Stepwise changes to a minibinder against a Devosia VapC family toxin

The target was a type II toxin-antitoxin system VapC family toxin from Devosia sp.

Target sequence: MIVVDASVALQWIAPEADGQSEAESVLVVRDLHAPDLLLVEVANALRKKVALGEVKEDQAFAGLRRIGEVLNVATVTADLSYRALELAIEIGHPVYDCVYLALAESLDATIATRDIELTKRFARAGYAHRLEALPVGGTSS

Starting binder, 63 residues: MKLYSDEEVLRYFDENPEKKRKVAFLAEIKALEFGLNEEERREEYMRLAHHFYGIDLKAEAAQ

Structure prediction before any mutation:
């Protein structure tokens, strides 16, 4: 099982040349999960791209509306929020990113992200085993 | 280059609806991005379906 963040999911809806193949490797592999927080983060990123003319409005809305067809969206419960806060305090890192780590922990899963600084921070804190190497699955090429 | 028949690929995704939804999702995004007509949408779906099928076959063979 793999937990995806907005940096990966955004590439499915508004692909960039340097991220598209990598993000598609995540999509094809297995059961994908995300906290419902992902939806708000993707919506915010899409709003910015629409304003810059980088993605069409109907493309953005279709992607956001249908993303639940390709991944399992989990509600951020009070329990998940409590665990995310514990991790955020332990690591010294914003709670929003730690929601993804808390979800991955609860599912015994890894996190697929394109955010290098997040990867370094979580690895340094002892959570390297929760990080998925990209591209996923050794099915490239 | 086409490594598999269209019929073989289509059967695979008919038998694996969760994976079919992934192909359909990407195909729709591409269709909206480029304003594809009906024939171009089918071609893009088939292109993606062949790609994903090849990846899945290699993953299963590595078991």
């Amino acid at each position: 099982m793999i937990v995806v963040d907005a940096s990966v999911a955004l590439q499915w809806i508004a692909p960039e040349a340097d991220g598209q193949s990598e993000a598609e490797s995540v999509l094809v592999v297995r059961d994908l999960h995300a906290p419902d927080l992902l939806l708000v983060e993707v919506a915010n990123a899409l709003r910015k791209k629409v304003a810059l003319g980088e993605v069409k409005e109907d493309q953005a809305f279709a992607g956001l509306r249908r993303i639940g067809e390709v991944l399992n969206v989990a509600t951020v419960t009070a329990d998940l929020s409590y665990r995310a806060l514990e991790l955020a305090i332990e690591i010294g890192h914003p709670v929003y990113d730690c929601v993804y780590l808390a979800l991955a922990e609860s599912l015994d899963a890894t996190i697929a992200t394109r955010d290098i600084e997040l990867t370094k921070r979580f690895a340094r804190a002892g959570y390297a085993h929760r990080l998925e190497a990209l591209p996923v699955g050794g099915t490239s090429s | 280059m086409k490594l598999y028949s269209d019929e073989e690929v289509l059967r695979y995704f008919d038998e694996n609806p969760e994976k079919k939804r992934k192909v359909a999702f990407l195909a729709e995004i591409k269709a909206l991005e480029f304003g594809l007509n009906e024939e171009e949408r089918r071609e893009e779906y088939m292109r993606l379906a062949h790609h994903f099928y090849g990846i899945d076959l290699k993953a299963e063979a590595a078991q």

All structures and outcomes were computed, so each change in binding described here is a prediction rather than a measurement.

Step 1 made K22L, E28R and G35A in the starting binder, which served as the reference, meaning the best design so far. K22 had hydrogen-bonded to the backbone of target L27 and R30 and rested against L27 and V70. E28 had formed a salt bridge with target R66, and G35 had grazed target K56. The changes were predicted to diminish binding severely, leaving no reliable pose. Leucine cannot supply lysine's side-chain hydrogen bonds, and arginine might repel target R66, but neither effect was isolated.

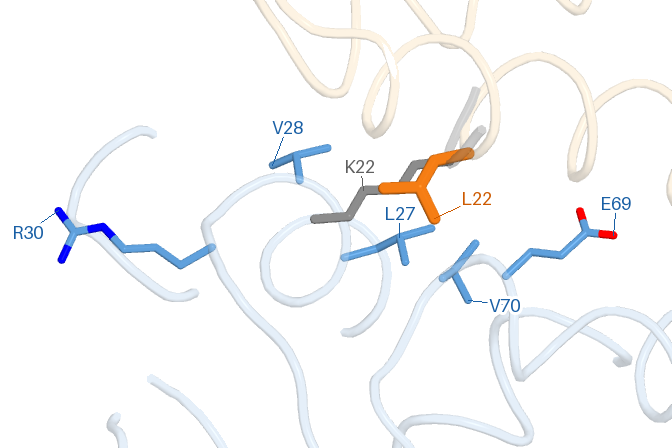
K22L overlaid on the earlier design's pose near target L27, R30 and V70, with the old side chain gray, the new one orange and target residues blue. Throughout, dashed lines are the polar contacts of just the one model drawn; the text counts only contacts that most of the models share.

Step 2 combined L26P, E33M and I55T. L26 had contacted target W12 and L27, and I55 had touched target V28. E33 had lain against target Q59, its backbone hydrogen-bonded to target K56. The variant underperformed greatly in silico and could not be placed with confidence. Proline may have disrupted the binder's second helix, although the other changes could also have contributed.

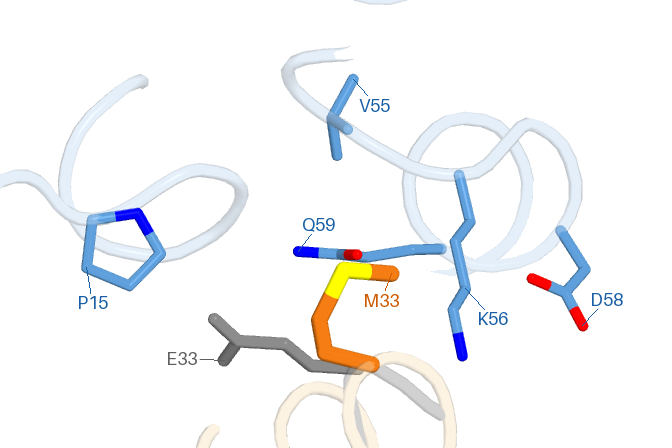
E33M overlaid on the earlier design's pose near target K56, D58 and Q59.

Step 3 made E33L alone, at the same contact with target K56 and Q59. This was computed to be highly unfavorable, and the binding mode became uncertain. Leucine retains the backbone group that made the hydrogen bond, so the likelier problem was a branched, nonpolar side chain in polar surroundings.

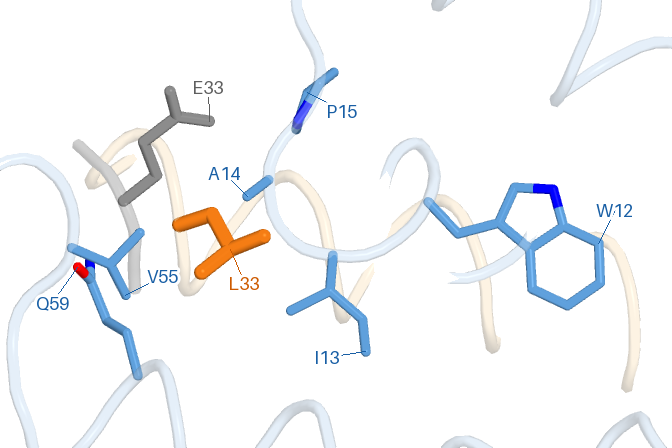
E33L with target P15, V55 and Q59.

Step 4 introduced F25D, I29T and F34I. F25 had nestled among target G63, R66, I67 and V70, I29 had met target I13, and F34 had skimmed target K56. The result was a far poorer predicted binder with no dependable pose. Replacing an aromatic ring with a charge and isoleucine with threonine plausibly eroded the hydrophobic center of the interface.

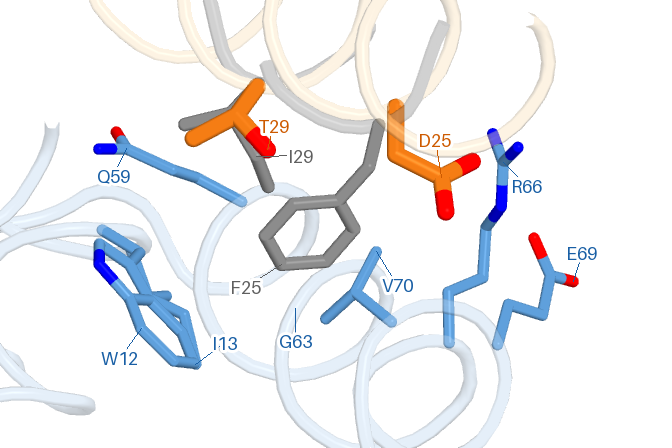
F25D and I29T overlaid on the earlier design's pose near target I13, G63, R66 and V70.

Step 5 paired G35Y, in the loop grazing target K56, with F52I, at a third-helix contact with target V28. The pair was predicted to destabilize the complex. Y35 leaned on target K56 and I52 still reached target V28, but binder K22 lost its hydrogen bond to target R30. Either change may have nudged the binder out of position.

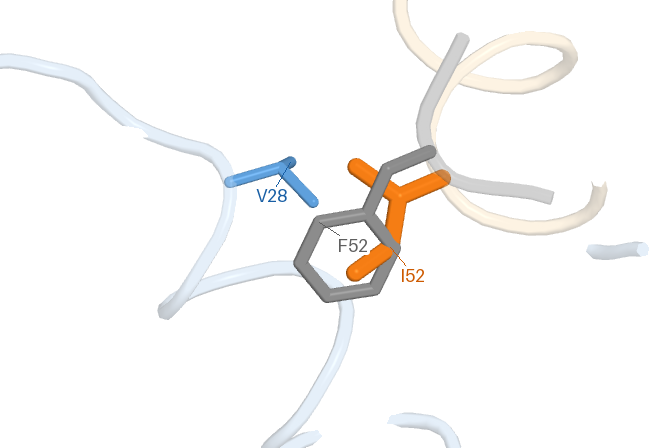
F52I with target V28.

Step 6 made E18K and E28L. E18 had no lasting contact with the target, whereas E28 had packed and paired with target R66. The variant outperformed the reference in silico and replaced it. L28 stayed against target R66 without the salt bridge. Binder V23, F25 and F52 gained contacts with target V28, W12 and S25, respectively, while L26 left target W12. This repacking may have helped, but neither change could be credited individually.

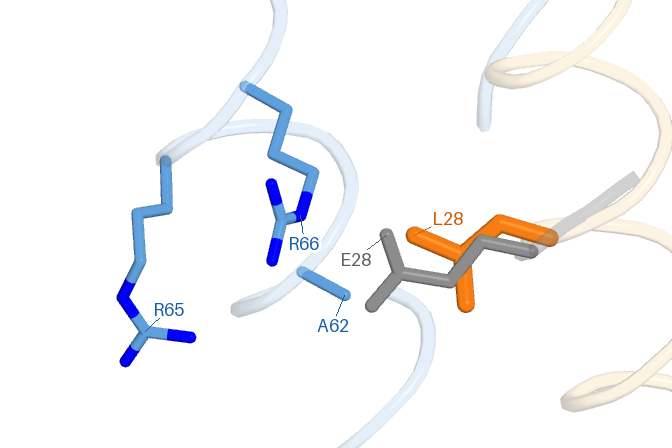
E28L with target A62, R65 and R66.

Step 7 tested L32R. L32 had sat against target D58 and Q59 and hydrogen-bonded through its backbone to target K56. Arginine was predicted to diminish binding sharply, and no trustworthy pose emerged. Despite the nearby acidic D58, the site appeared to suit leucine's compact, nonpolar shape better than a long, charged chain.

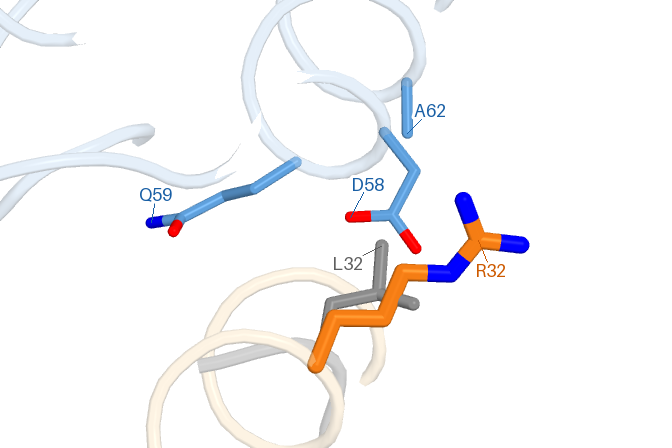
L32R with target D58, Q59 and A62.

Step 8 combined K30R and D56L, whose original residues had only brushed target Q20 and V29, respectively. The combination was computed to be strongly unfavorable, with the binder's placement unresolved. Such marginal contacts did not explain so large an effect.

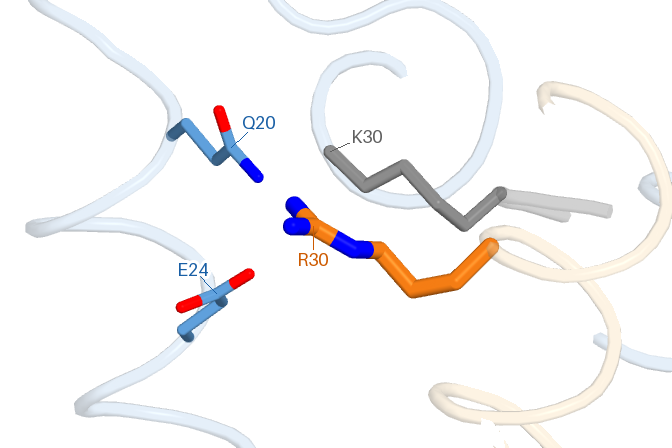
K30R with target Q20 and E24.

Step 9 made K30R by itself, again replacing the lysine that skirted target Q20. Predicted binding was essentially unchanged, and the reference was retained. R30 formed a salt bridge with target E24, perhaps too exposed to water to add much. The loss in step 8 therefore seemed to require D56L, alone or in combination.

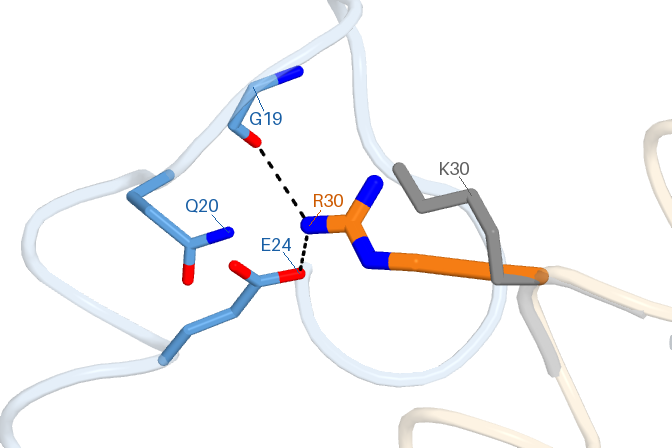
K30R with target G19, Q20 and E24.

Step 10 made F25L and L32F. F25 had touched target W12, L27, G63, R66 and V70, and L32 had adjoined target K56, D58 and Q59. The exchange gave a much poorer predicted binder whose orientation was in doubt. Both positions stayed hydrophobic, suggesting that shape mattered: leucine may have underfilled the first site, or phenylalanine crowded the second.

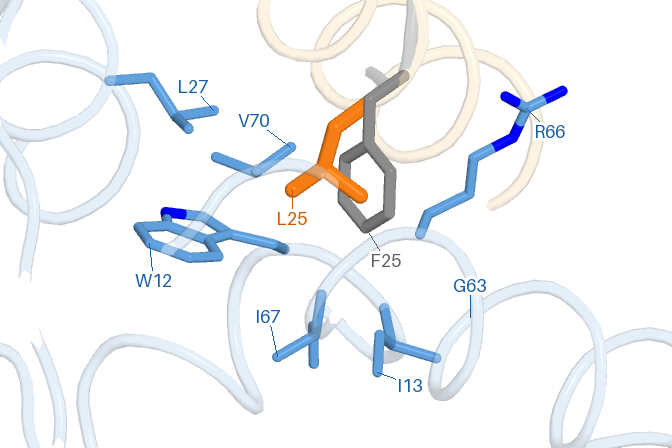
F25L with target W12, L27, G63, R66 and V70.

Step 11 introduced K19R, K22M and V23A. All had been near target V28, K19 only marginally, and K22 had also hydrogen-bonded to the backbone of target L27 and R30. The set was predicted to destabilize the complex greatly, yielding no credible pose. Methionine approximates lysine's length but lacks its amino group, a possible cause alongside the smaller side chain at 23.

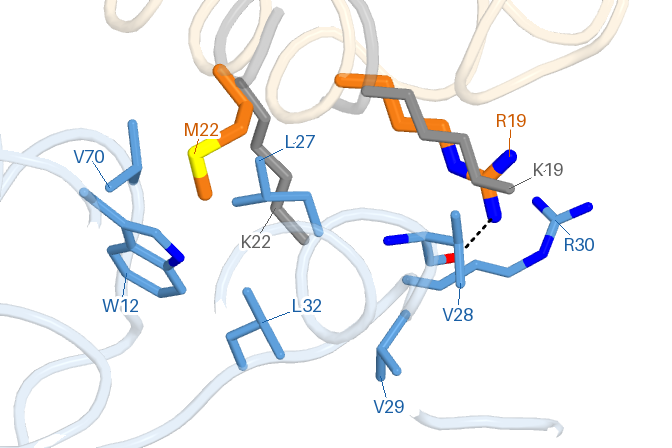
K22M and K19R with target L27, V28, V29 and R30.

Step 12 combined K22M with L32A and F52H. Besides the K22 hydrogen bonds, this involved the contacts of L32 with target D58 and Q59 and of F52 with target E24, S25 and V28. In silico the variant underperformed by a wide margin and lacked a settled pose. Each change removed hydrogen bonding or nonpolar surface, so any could have been responsible.

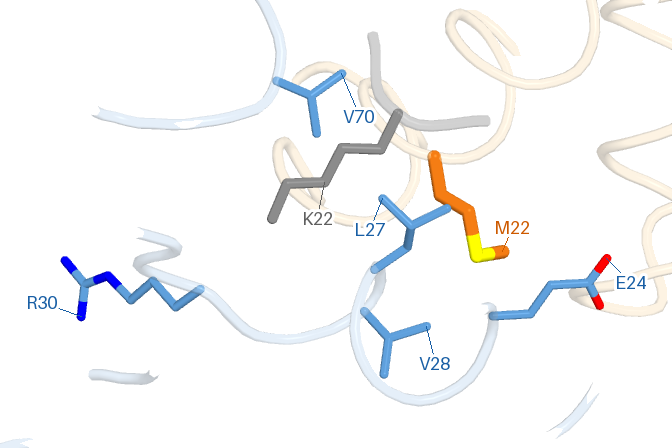
K22M with target L27, V28, R30 and V70.

Step 13 made L28E, K30R and D56L. L28 had rested on target R66, while K30 and D56 had lightly touched target Q20 and V29. Together they were predicted to boost binding, and the variant became the reference. E28 regained its salt bridge to target R66, R30 paired with target E24, and L56 covered target V28 and V29. Binder F25 and L26 recovered contacts with target I67 and W12, while F52 left target S25. Only E28 distinguished this design from that of step 8, so its salt bridge may have secured a pose in which the other changes could contribute.

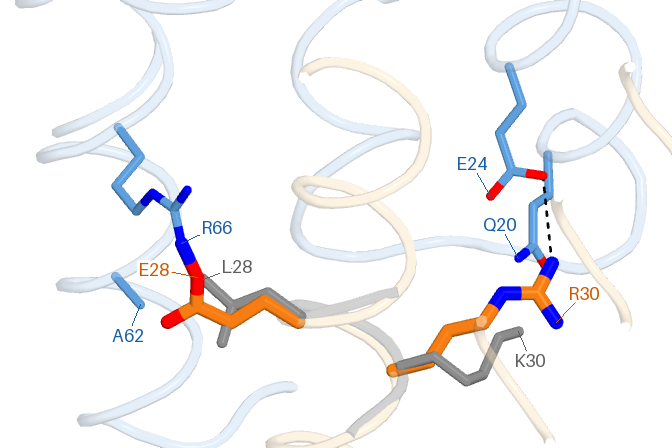
L28E and K30R with target Q20, E24, A62 and R66.

Step 14 tested R30Y, replacing the binder's salt-bridge partner for target E24. The change was computed to be roughly neutral and was not kept. Y30 hydrogen-bonded to target Q20 and E24, binder I29 reached target Q59, and F25 left target I67. The new hydrogen bonds apparently compensated for the ion pair.

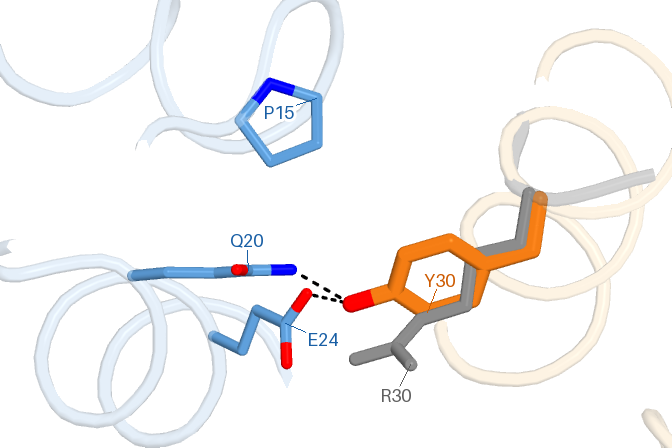
R30Y with target P15, Q20 and E24.

Step 15 introduced L26V, R30V and E33D. L26 had packed against target W12, E24 and L27, R30 had paired with target E24, and E33 had met target K56 and Q59. This was a poorer predicted binder than the reference. D33 preserved its contacts, but V26 scarcely reached the target and V30 made no persistent contact. The valines were probably too short, and their branching also suits helices poorly.

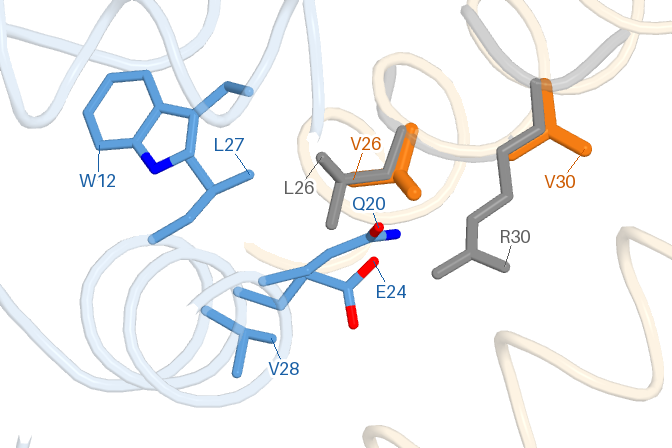
L26V and R30V with target W12, Q20, E24 and L27.

Step 16 paired G35E with F52R. G35 had grazed target K56, and F52 had lain on target E24 and V28. The pair was predicted to diminish binding substantially. E35 formed a salt bridge with target K56, and R52 formed one with target E24 and hydrogen-bonded to target S25. However, binder L32 lost its backbone hydrogen bond to target K56. The added ion pairs may not have offset a strained loop or the missing aromatic ring.

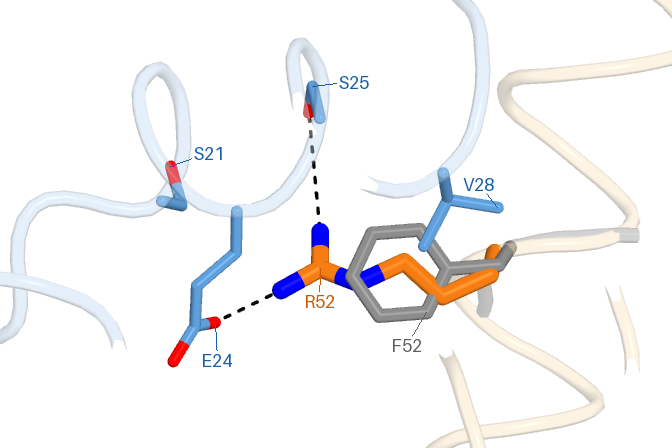
F52R with target S21, E24, S25 and V28.

Step 17 made A24L, at a second-helix position with no regular target contact. The change was predicted to stabilize the complex and was carried into the reference. L24 made no regular contact either, and binder F25 lost touch with target I67, so the contacts did not explain the gain. Better packing within the binder was one possibility.

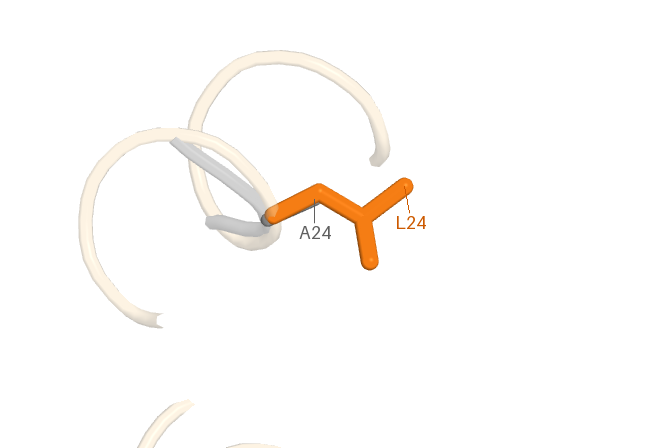
A24L, with no target residue close enough to be drawn.

Step 18 introduced F52Y and L56Y. F52 had contacted target E24 and V28, and L56 had covered target V28 and V29. The variant fell far short of the reference in silico. Y52 added a hydrogen bond to target E24 and Y56 one to the backbone of target V28, but Y56 no longer packed against target V29, and binder L26 left target W12. The larger, more polar side chains may have traded away nonpolar fit.

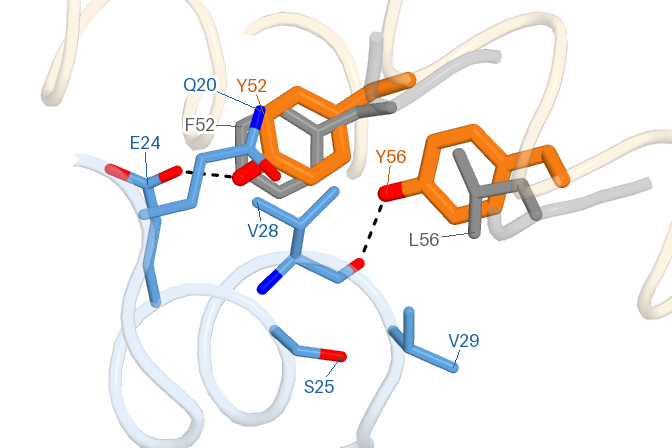
F52Y and L56Y with target E24, S25, V28 and V29.

Step 19 made K19E and E33Q. K19 had brushed target V28, and E33 had engaged target K56 and Q59. The changes were computed to be unfavorable. Q33 kept those contacts, E19 formed a salt bridge with target R30, and binder Y12 hydrogen-bonded to that arginine. Binder K22 shifted a backbone-directed hydrogen bond from target R30 to V29 and left V28, while F25 exchanged target L27 for I67. This rearrangement, or the lost charge at 33, may have outweighed the new bonds.

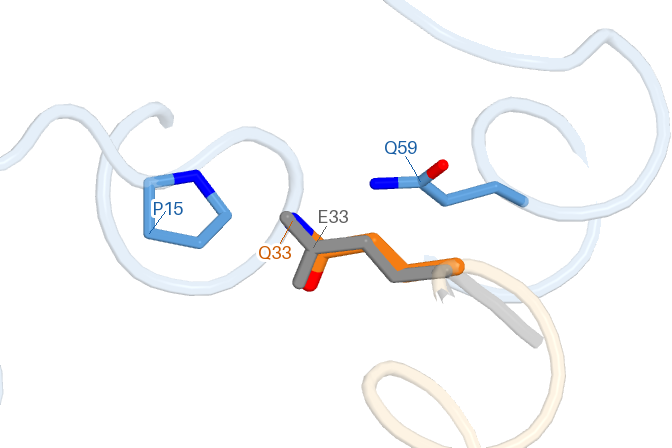
E33Q with target P15 and Q59.

The best design overall came from step 17 and carried E18K, A24L, K30R and D56L, with position 28 back to glutamate. It was a far better predicted binder than the starting design, and its interface was modelled with confidence.

Final binder: MKLYSDEEVLRYFDENPKKKRKVLFLAEIRALEFGLNEEERREEYMRLAHHFYGILLKAEAAQ

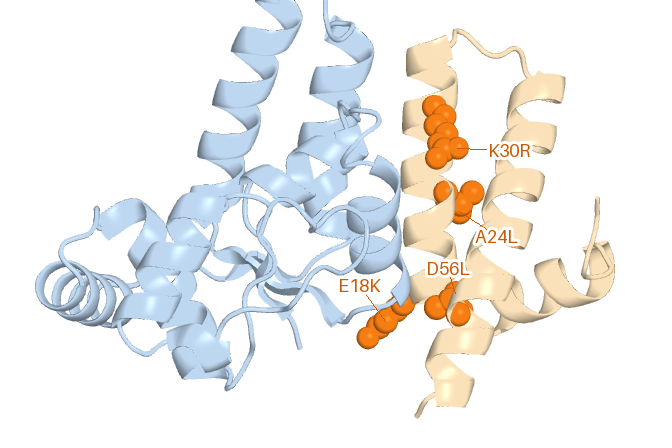
The final complex, with the target pale blue, the binder pale orange and side chains that differ from the start shown as orange spheres.

For this target, the predictions favored a binder helix with a well-fitted nonpolar center: aromatic F25 among target W12, L27, G63, R66 and V70, L26 against target W12 and L27, and I29 on target I13. Binder V23, F52 and L56 added nonpolar cover over target V28 and V29. Around these, the predictions favored K22 donating hydrogen bonds to the backbone of target L27 and R30, and E28 pairing with target R66, particularly when R30 and L56 were present. Binder L32 and E33 held target K56 through their backbones, with leucine preferred at 32 and a polar residue, ideally glutamate, at 33. Position 30 accepted long polar side chains facing target E24, and leucine at 24 helped without contacting the target.

The predictions disfavored arginine at binder position 32 and leucine at 33. On the weaker evidence of combined changes, they also argued against removing the amino group of K22, shrinking or charging the nonpolar center, placing proline in the helix, and replacing G35 or F52. Extra salt bridges and hydrogen bonds brought no predicted benefit when they came at the cost of existing packing or backbone contacts.